# Minibinder variants against an Aliidiomarina acetyltransferase

The target is [SSU ribosomal protein S18P]-alanine acetyltransferase from Aliidiomarina.

Target sequence (possibly one domain): MSAVCLKPDLALVHFDPTEPEFYLLECAAHGAPWSRAMFIQCSGRLYRTRALYAAGQLVGFSICYLVADEVTLMNIAVHPKHQGNGYGRVLFQDIIDFISDQHGQRQRTLFLEVRESNHAAIALYQRFGLSDIGRRPGYYPPIPPATANETAVVMRLGQGHA

Starting binder sequence: SREEMIERMLKEYQERFAKAHKEKDKEALKKLYRDTTLFVHNNNAGSEEFAELIKRTLEAIAEL

Co-folded model of the target and the binder:
Amino acid sequence: MSAVCLKPDLALVHFDPTEPEFYLLECAAHGAPWSRAMFIQCSGRLYRTRALYAAGQLVGFSICYLVADEVTLMNIAVHPKHQGNGYGRVLFQDIIDFISDQHGQRQRTLFLEVRESNHAAIALYQRFGLSDIGRRPGYYPPIPPATANETAVVMRLGQGHA
Amino acid sequence: SREEMIERMLKEYQERFAKAHKEKDKEALKKLYRDTTLFVHNNNAGSEEFAELIKRTLEAIAEL
Repeated sequence: MSAVCLKPDLALVHFDPTEPEFYLLECAAHGAPWSRAMFIQCSGRLYRTRALYAAGQLVGFSICYLVADEVTLMNIAVHPKHQGNGYGRVLFQDIIDFISDQHGQRQRTLFLEVRESNHAAIALYQRFGLSDIGRRPGYYPPIPPATANETAVVMRLGQGHA
Repeated sequence: SREEMIERMLKEYQERFAKAHKEKDKEALKKLYRDTTLFVHNNNAGSEEFAELIKRTLEAIAEL
């Protein structure tokens, strides 16, 4: 079976965090969203901001920070109405493709932090080969109605050996 | 309180910077940069002091 006819109608494009639709998505997708001020600061040249569109509709985004040989996934979101369709995986694969050369060898180390309770995201990251390298107790602010801070799981994907 | 946590973390990160910078420890500086940047965004902790620390940390990484 040829896979050529199975390409989805998806588009990944760079986005400007100051355009309001992206912050609206941030607020819809996260129980403890970033402030607008922190969100729009991710527009400098050290940031990689990618939006995913499906059939012309904005469905999700990712924000990475780039320093030296490291990429940090700072924020990834899929709009609640579009969750369960694999779009989180598409956004994450876009990051993996970015850090990899034309032969699939990773040229940068990837770091991220994720709420301990976010089992779906942790499972996704583990399937991409990320390892749990530590935890930060009491790190994330609570998601209402919860009042207790939440532990972060720190995860890493190393460079590919050439 | 949240304000007390943010002040405590700023002081901790400043001390980590001083040590890593003096020791020319690039890996410690890179880790500090990640920790500080993520903390600021995830806790809405932006300030002039954090911005300066992040800037200095990036400059120190670039020097090594």

All structures and binding outcomes here are predictions from modeled interfaces, not measurements.

1. The starting binder, the first working design, receives L38M and N42S in helix 2. Binder L38 rests against target T72, M74 and E113, while N42 hydrogen-bonds to target W34 and touches Y140. The variant's predicted affinity for the target decreases. Methionine loses T72 and serine loses the W34 bond; either loss could be responsible.

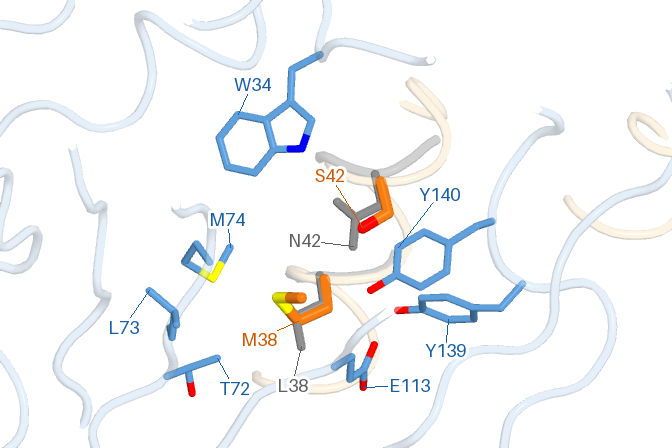
L38M and N42S near target W34, T72 and M74, with old side chains gray, new ones orange and target residues blue. In every panel, a dashed line is a polar contact in that particular model; the text counts only contacts that most of the models share.

2. E27K reverses a binder charge near target E70, and L58V shortens a helix 3 side chain lying against target L46 and V67. The predicted effect on affinity is strongly detrimental. Binder K27 finds no lasting partner, V58 only grazes target Y65, and binder T37 and I61 lose target Y65 and V67, respectively. Lost packing probably outweighs any relief of charge repulsion.

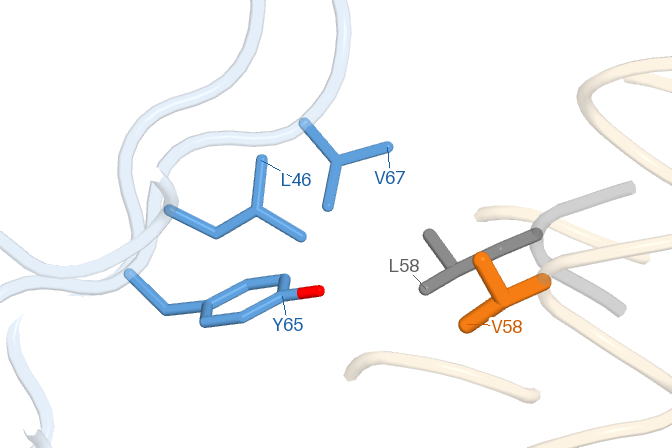
L58V beside target L46, Y65 and V67.

3. L38N and L58I replace two binder leucines, the first touching target T72, M74 and E113, the second L46 and V67. When they are modeled, the complex is destabilized. Binder N38 gains a backbone hydrogen bond to target Y139 but loses T72, and binder I58 trades target L46 for Y65. Both replacements of L38 give up T72, suggesting that leucine's shape suits this spot, though neither is tested alone.

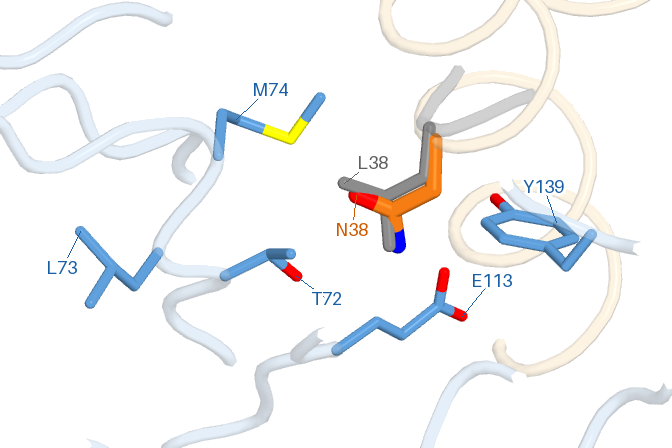
L38N with target T72, M74, E113 and Y139.

4. V40L enlarges a binder residue that skims target M38, and L58D puts an acid where leucine meets target L46 and V67. In this model, the pair appears to leave the binder much worse at binding. L40 settles against M38, but D58 makes no stable contact, and binder T37 and I61 again lose packing. A carboxylate is probably a poor match for that nonpolar patch.

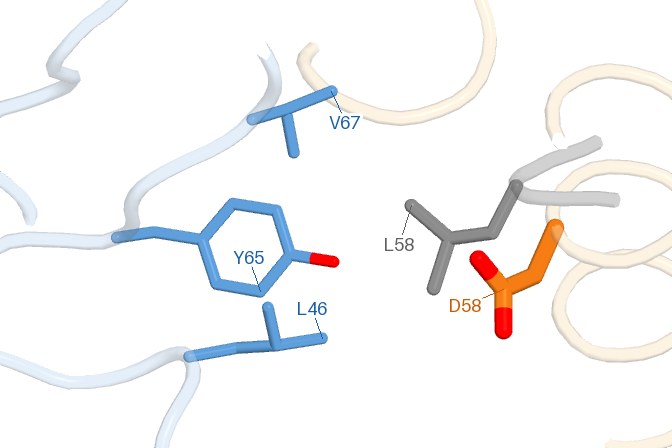
L58D beside target L46, Y65 and V67.

5. R34K changes the binder arginine that pairs with target E70 and leans on F111, while V40T adds a hydroxyl near target M38. Should the binder carry both, its affinity is expected to fall sharply. The variant cannot be placed reliably on the target, so contacts offer no explanation. Lysine keeps the charge but lacks arginine's flat guanidinium group, which may matter here.

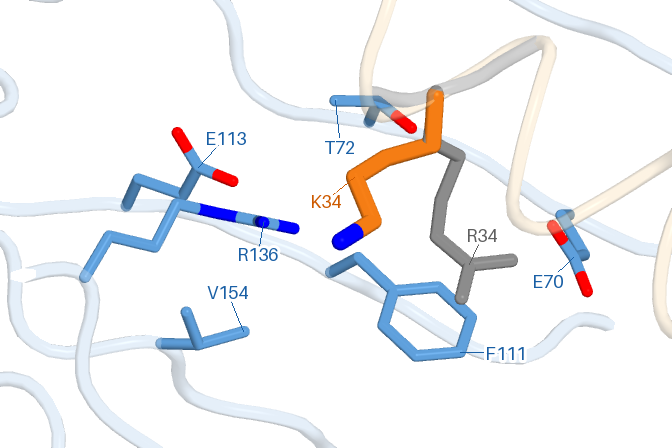
R34K, overlaid on the earlier design's pose, near target E70, T72 and F111.

6. K30R and K31R lengthen two binder lysines: K30 forms salt bridges with target D69 and E70, and K31 lies near the similarly charged target R136. After these mutations, the binder is predicted to hold the target far more loosely than the working design does. R30 leaves both acids for target V67, R31 takes over E70, and binder Y33, T37 and L58 lose packing on target V67 or Y65. The new pairing may pull the helix out of position.

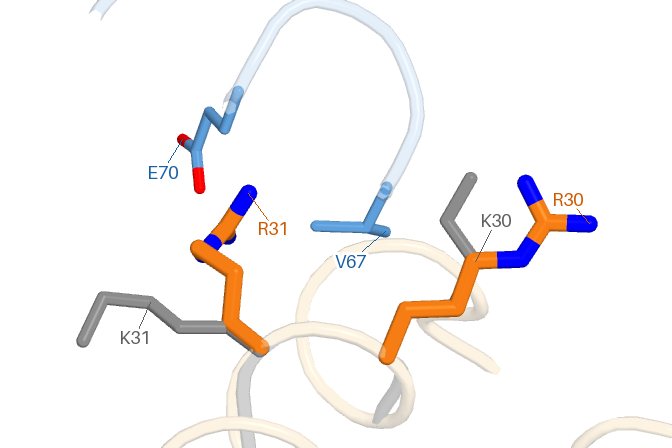
K30R and K31R near target V67 and E70, with the old binder overlaid on the new pose.

7. N42D charges the binder residue that meets target W34 and Y140, and L58M replaces the leucine on target L46 and V67. The variant's predicted affinity decreases greatly. D42 hydrogen-bonds to target W34 and Y139 but sits near the acidic E113, while M58 only brushes L46. Repulsion and weaker helix 3 packing are both plausible causes.

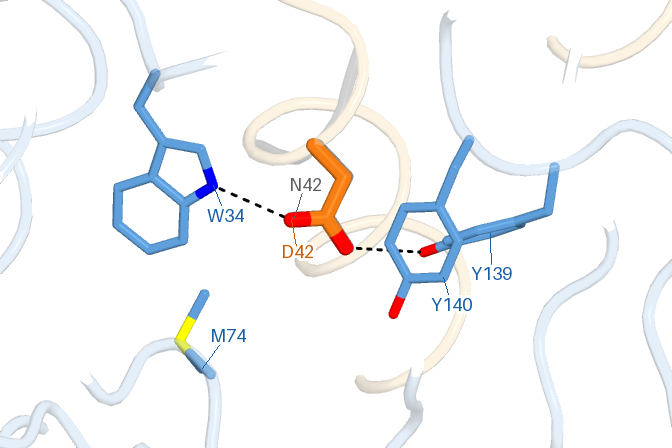
N42D with target W34, Y139 and Y140.

8. K30H replaces the binder's partner for target D69 and E70, and N42L replaces its hydrogen-bond partner for target W34. The computed effect on affinity is severely detrimental. No dependable binding geometry emerges, leaving only chemical inference: histidine is short and mostly neutral, and leucine's side chain cannot hydrogen-bond.

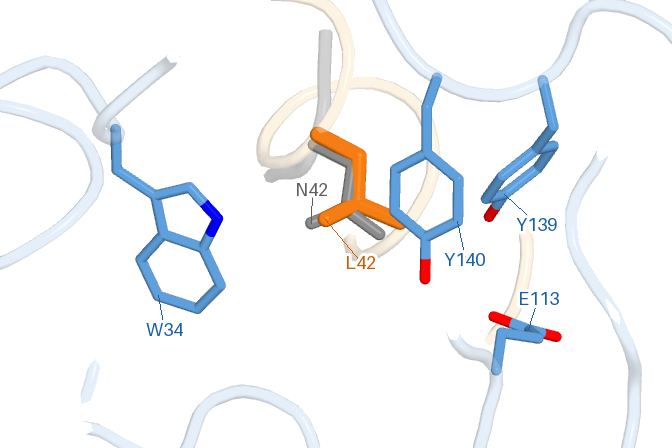
N42L near target W34, E113, Y139 and Y140.

9. H41L and N42V make two neighboring binder residues aliphatic. H41 nestles among target W34, M38 and M74 and hydrogen-bonds to the M38 backbone, while N42 bonds to W34. When the pair is modeled, the complex is greatly destabilized. Its arrangement is too uncertain to read contacts from, but neither new side chain could supply those bonds. The starting binder remains the working design.

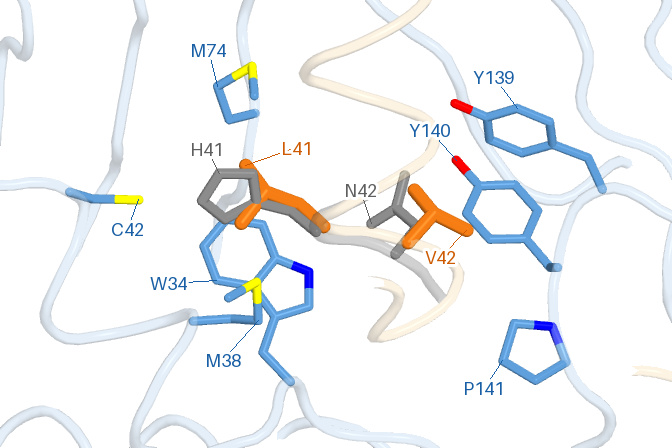
H41L and N42V near target W34, M38, M74 and Y140.

10. M9I alters a helix 1 residue with no regular target contact, and D35E lengthens a binder acid that pairs with target R136 but lies near E113. In this model, the mutations appear to leave the binder better at binding. E35 keeps the salt bridge, adds packing against R136 and escapes the like charge of E113. That is the likelier explanation, since I9 still makes no lasting contact, but the two are not tested separately. Both enter the working design.

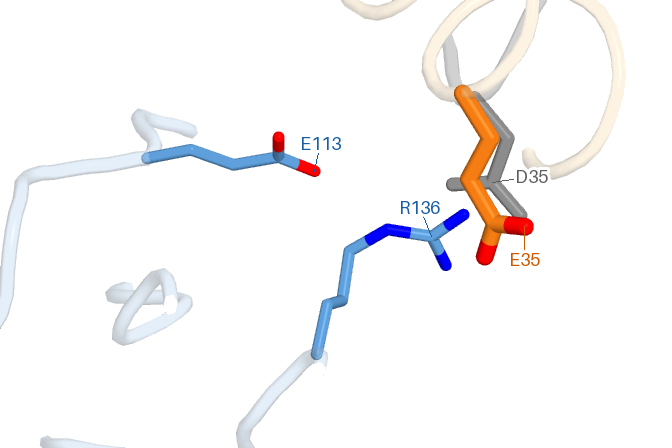
D35E with target E113 and R136.

11. E27H removes the binder acid near target E70, and N43T replaces an asparagine that hydrogen-bonds to the backbone of target Y139. With both, affinity is expected to fall steeply. H27 has no settled partner, T43 only skims target Y139 and P141, and binder R34 and T37 lose contacts with target Y65. Threonine may be too short to keep the Y139 bond.

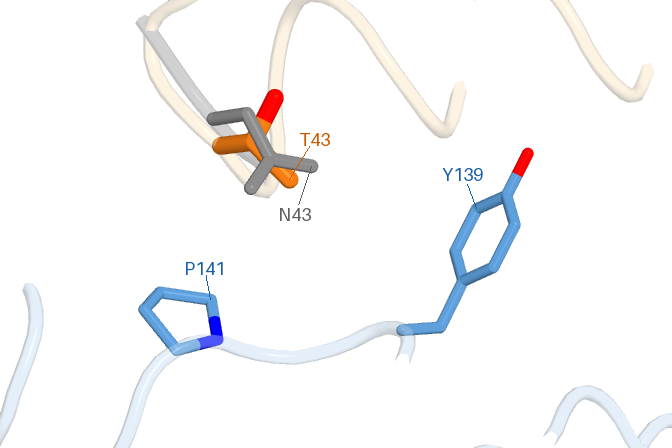
N43T beside target Y139 and P141.

12. K26Y changes a binder residue with no persistent target contact, and H41F replaces the histidine set among target W34, M38 and M74. After these mutations, the binder is predicted to hold the target more tightly than the working design does. F41 gives up the hydrogen bond to the M38 backbone but keeps all three neighbors and adds target C42, while binder V40 closes onto M38. A larger nonpolar ring probably suits this aromatic, sulfur-rich pocket, though Y26, which grazes target A68, may contribute. Both mutations are carried forward.

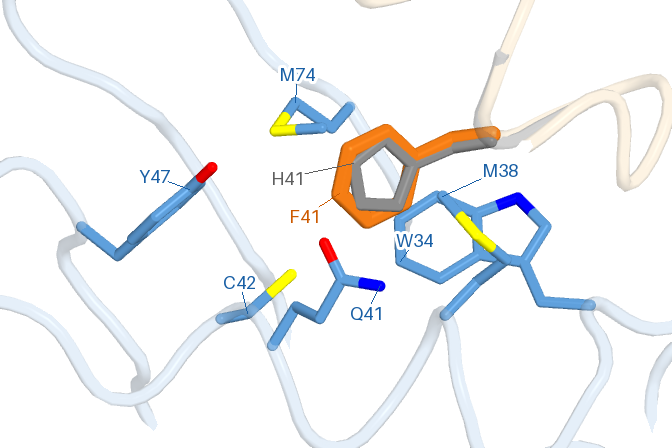
H41F among target W34, M38, C42 and M74.

13. Y33L replaces the binder ring lying on target Y65 and V67, and E35W replaces the acid paired with target R136. The variant's predicted affinity is roughly maintained. L33 keeps both neighbors, and W35 rests on R136 without a salt bridge. Added packing, including binder T37 on target M74 and binder F41 on target Y47, may offset the losses. The working design is unchanged.

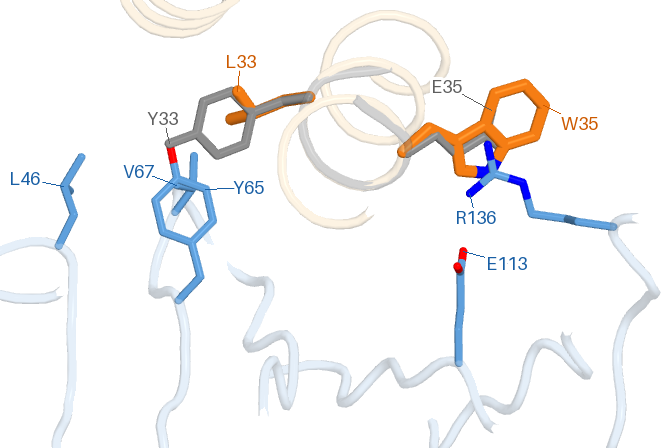
Y33L and E35W with target Y65, V67 and R136.

14. R34M and N44L make two polar binder residues hydrophobic. In the working design, R34 touches target T72 and F111 and makes a backbone hydrogen bond to Y65, while loop residue N44 touches target W34 and bonds to the S35 backbone. The predicted effect on affinity is strongly detrimental. With no trustworthy placement of the variant, the cause is unclear, though lost charge or hydrogen bonding is plausible.

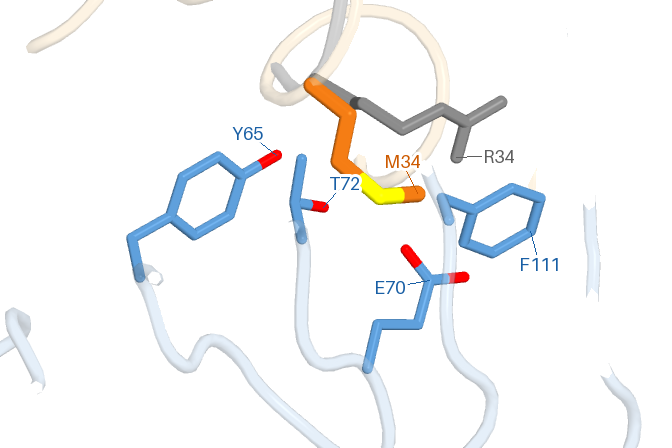
R34M, overlaid on the earlier design's pose, near target Y65, E70, T72 and F111.

15. N44I and G46F change the binder loop, where N44 meets target W34 and S35 and G46 lightly touches target M38. When they are modeled, the complex is greatly destabilized. I44 shifts to M38, abandoning the S35 bond, and F46 finds no consistent partner. The loop may need asparagine's polar group, glycine's flexibility, or both.

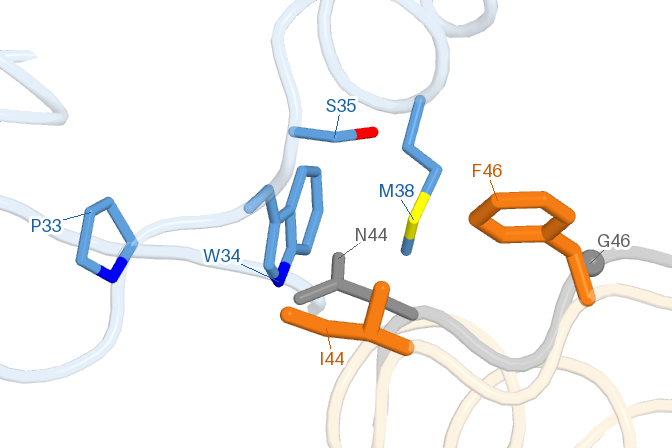
N44I and G46F near target W34, S35 and M38.

16. M5R changes a helix 1 residue that brushes target G138 and N149, and Y33V shrinks the binder side chain on target Y65 and V67. In this model, the pair appears to leave the binder better at binding. R5 hydrogen-bonds to the backbones of target G138 and Y139. V33 keeps only V67, but binder T37 gains a hydrogen bond to Y65 and packing on target M74, and binder F41 reaches target Y47. These gains probably outweigh losses such as binder K30's salt bridge to target E70, though neither mutation can be credited alone. Both are kept.

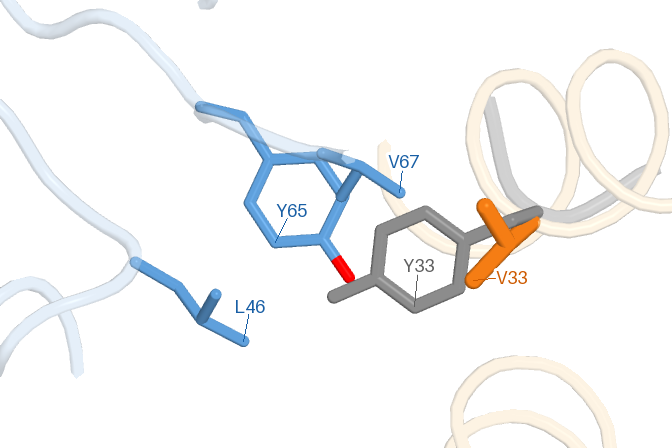
Y33V beside target L46, Y65 and V67.

The best design carries M5R, M9I, K26Y, Y33V, D35E and H41F. Its interface is confidently modeled, and it is predicted to bind far better than the starting binder.

Final sequence: SREERIERILKEYQERFAKAHKEKDYEALKKLVRETTLFVFNNNAGSEEFAELIKRTLEAIAEL

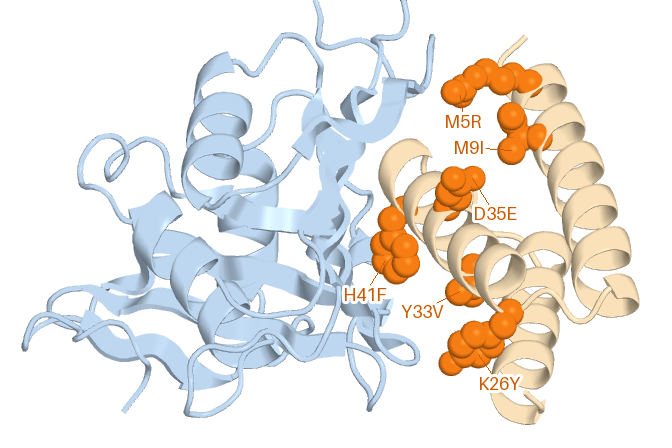
The final complex, with the target pale blue, the binder pale orange and side chains that differ from the start as orange spheres.

The predictions favor a binder whose helix 2 carries most of the interface, though paired mutations make each single-position preference an inference. The nonpolar contacts are best served by phenylalanine at binder 41, in the pocket of target W34, M38, C42, Y47 and M74; leucine at 38, against target T72 and M74; and leucine at 58, on target V67. Binder position 33 accepts tyrosine, leucine or valine against V67.

Around these, the favored polar residues are lysine at binder 30 and arginine at 34 for target D69 and E70; asparagines at 42, 43 and 44 for hydrogen bonds to target W34, Y139 and S35, respectively; and arginine at 5 for the target backbone at G138 and Y139. Binder position 35 appears to suit a side chain long enough to lie against target R136, such as glutamate.

The predictions argue against shortening, reshaping or charging binder L58, making those asparagines hydrophobic, and placing an acid close to target E113. Even swaps between lysine and arginine at binder 30, 31 and 34 occur in variants predicted to bind much more weakly, so preserving charge alone may not be enough.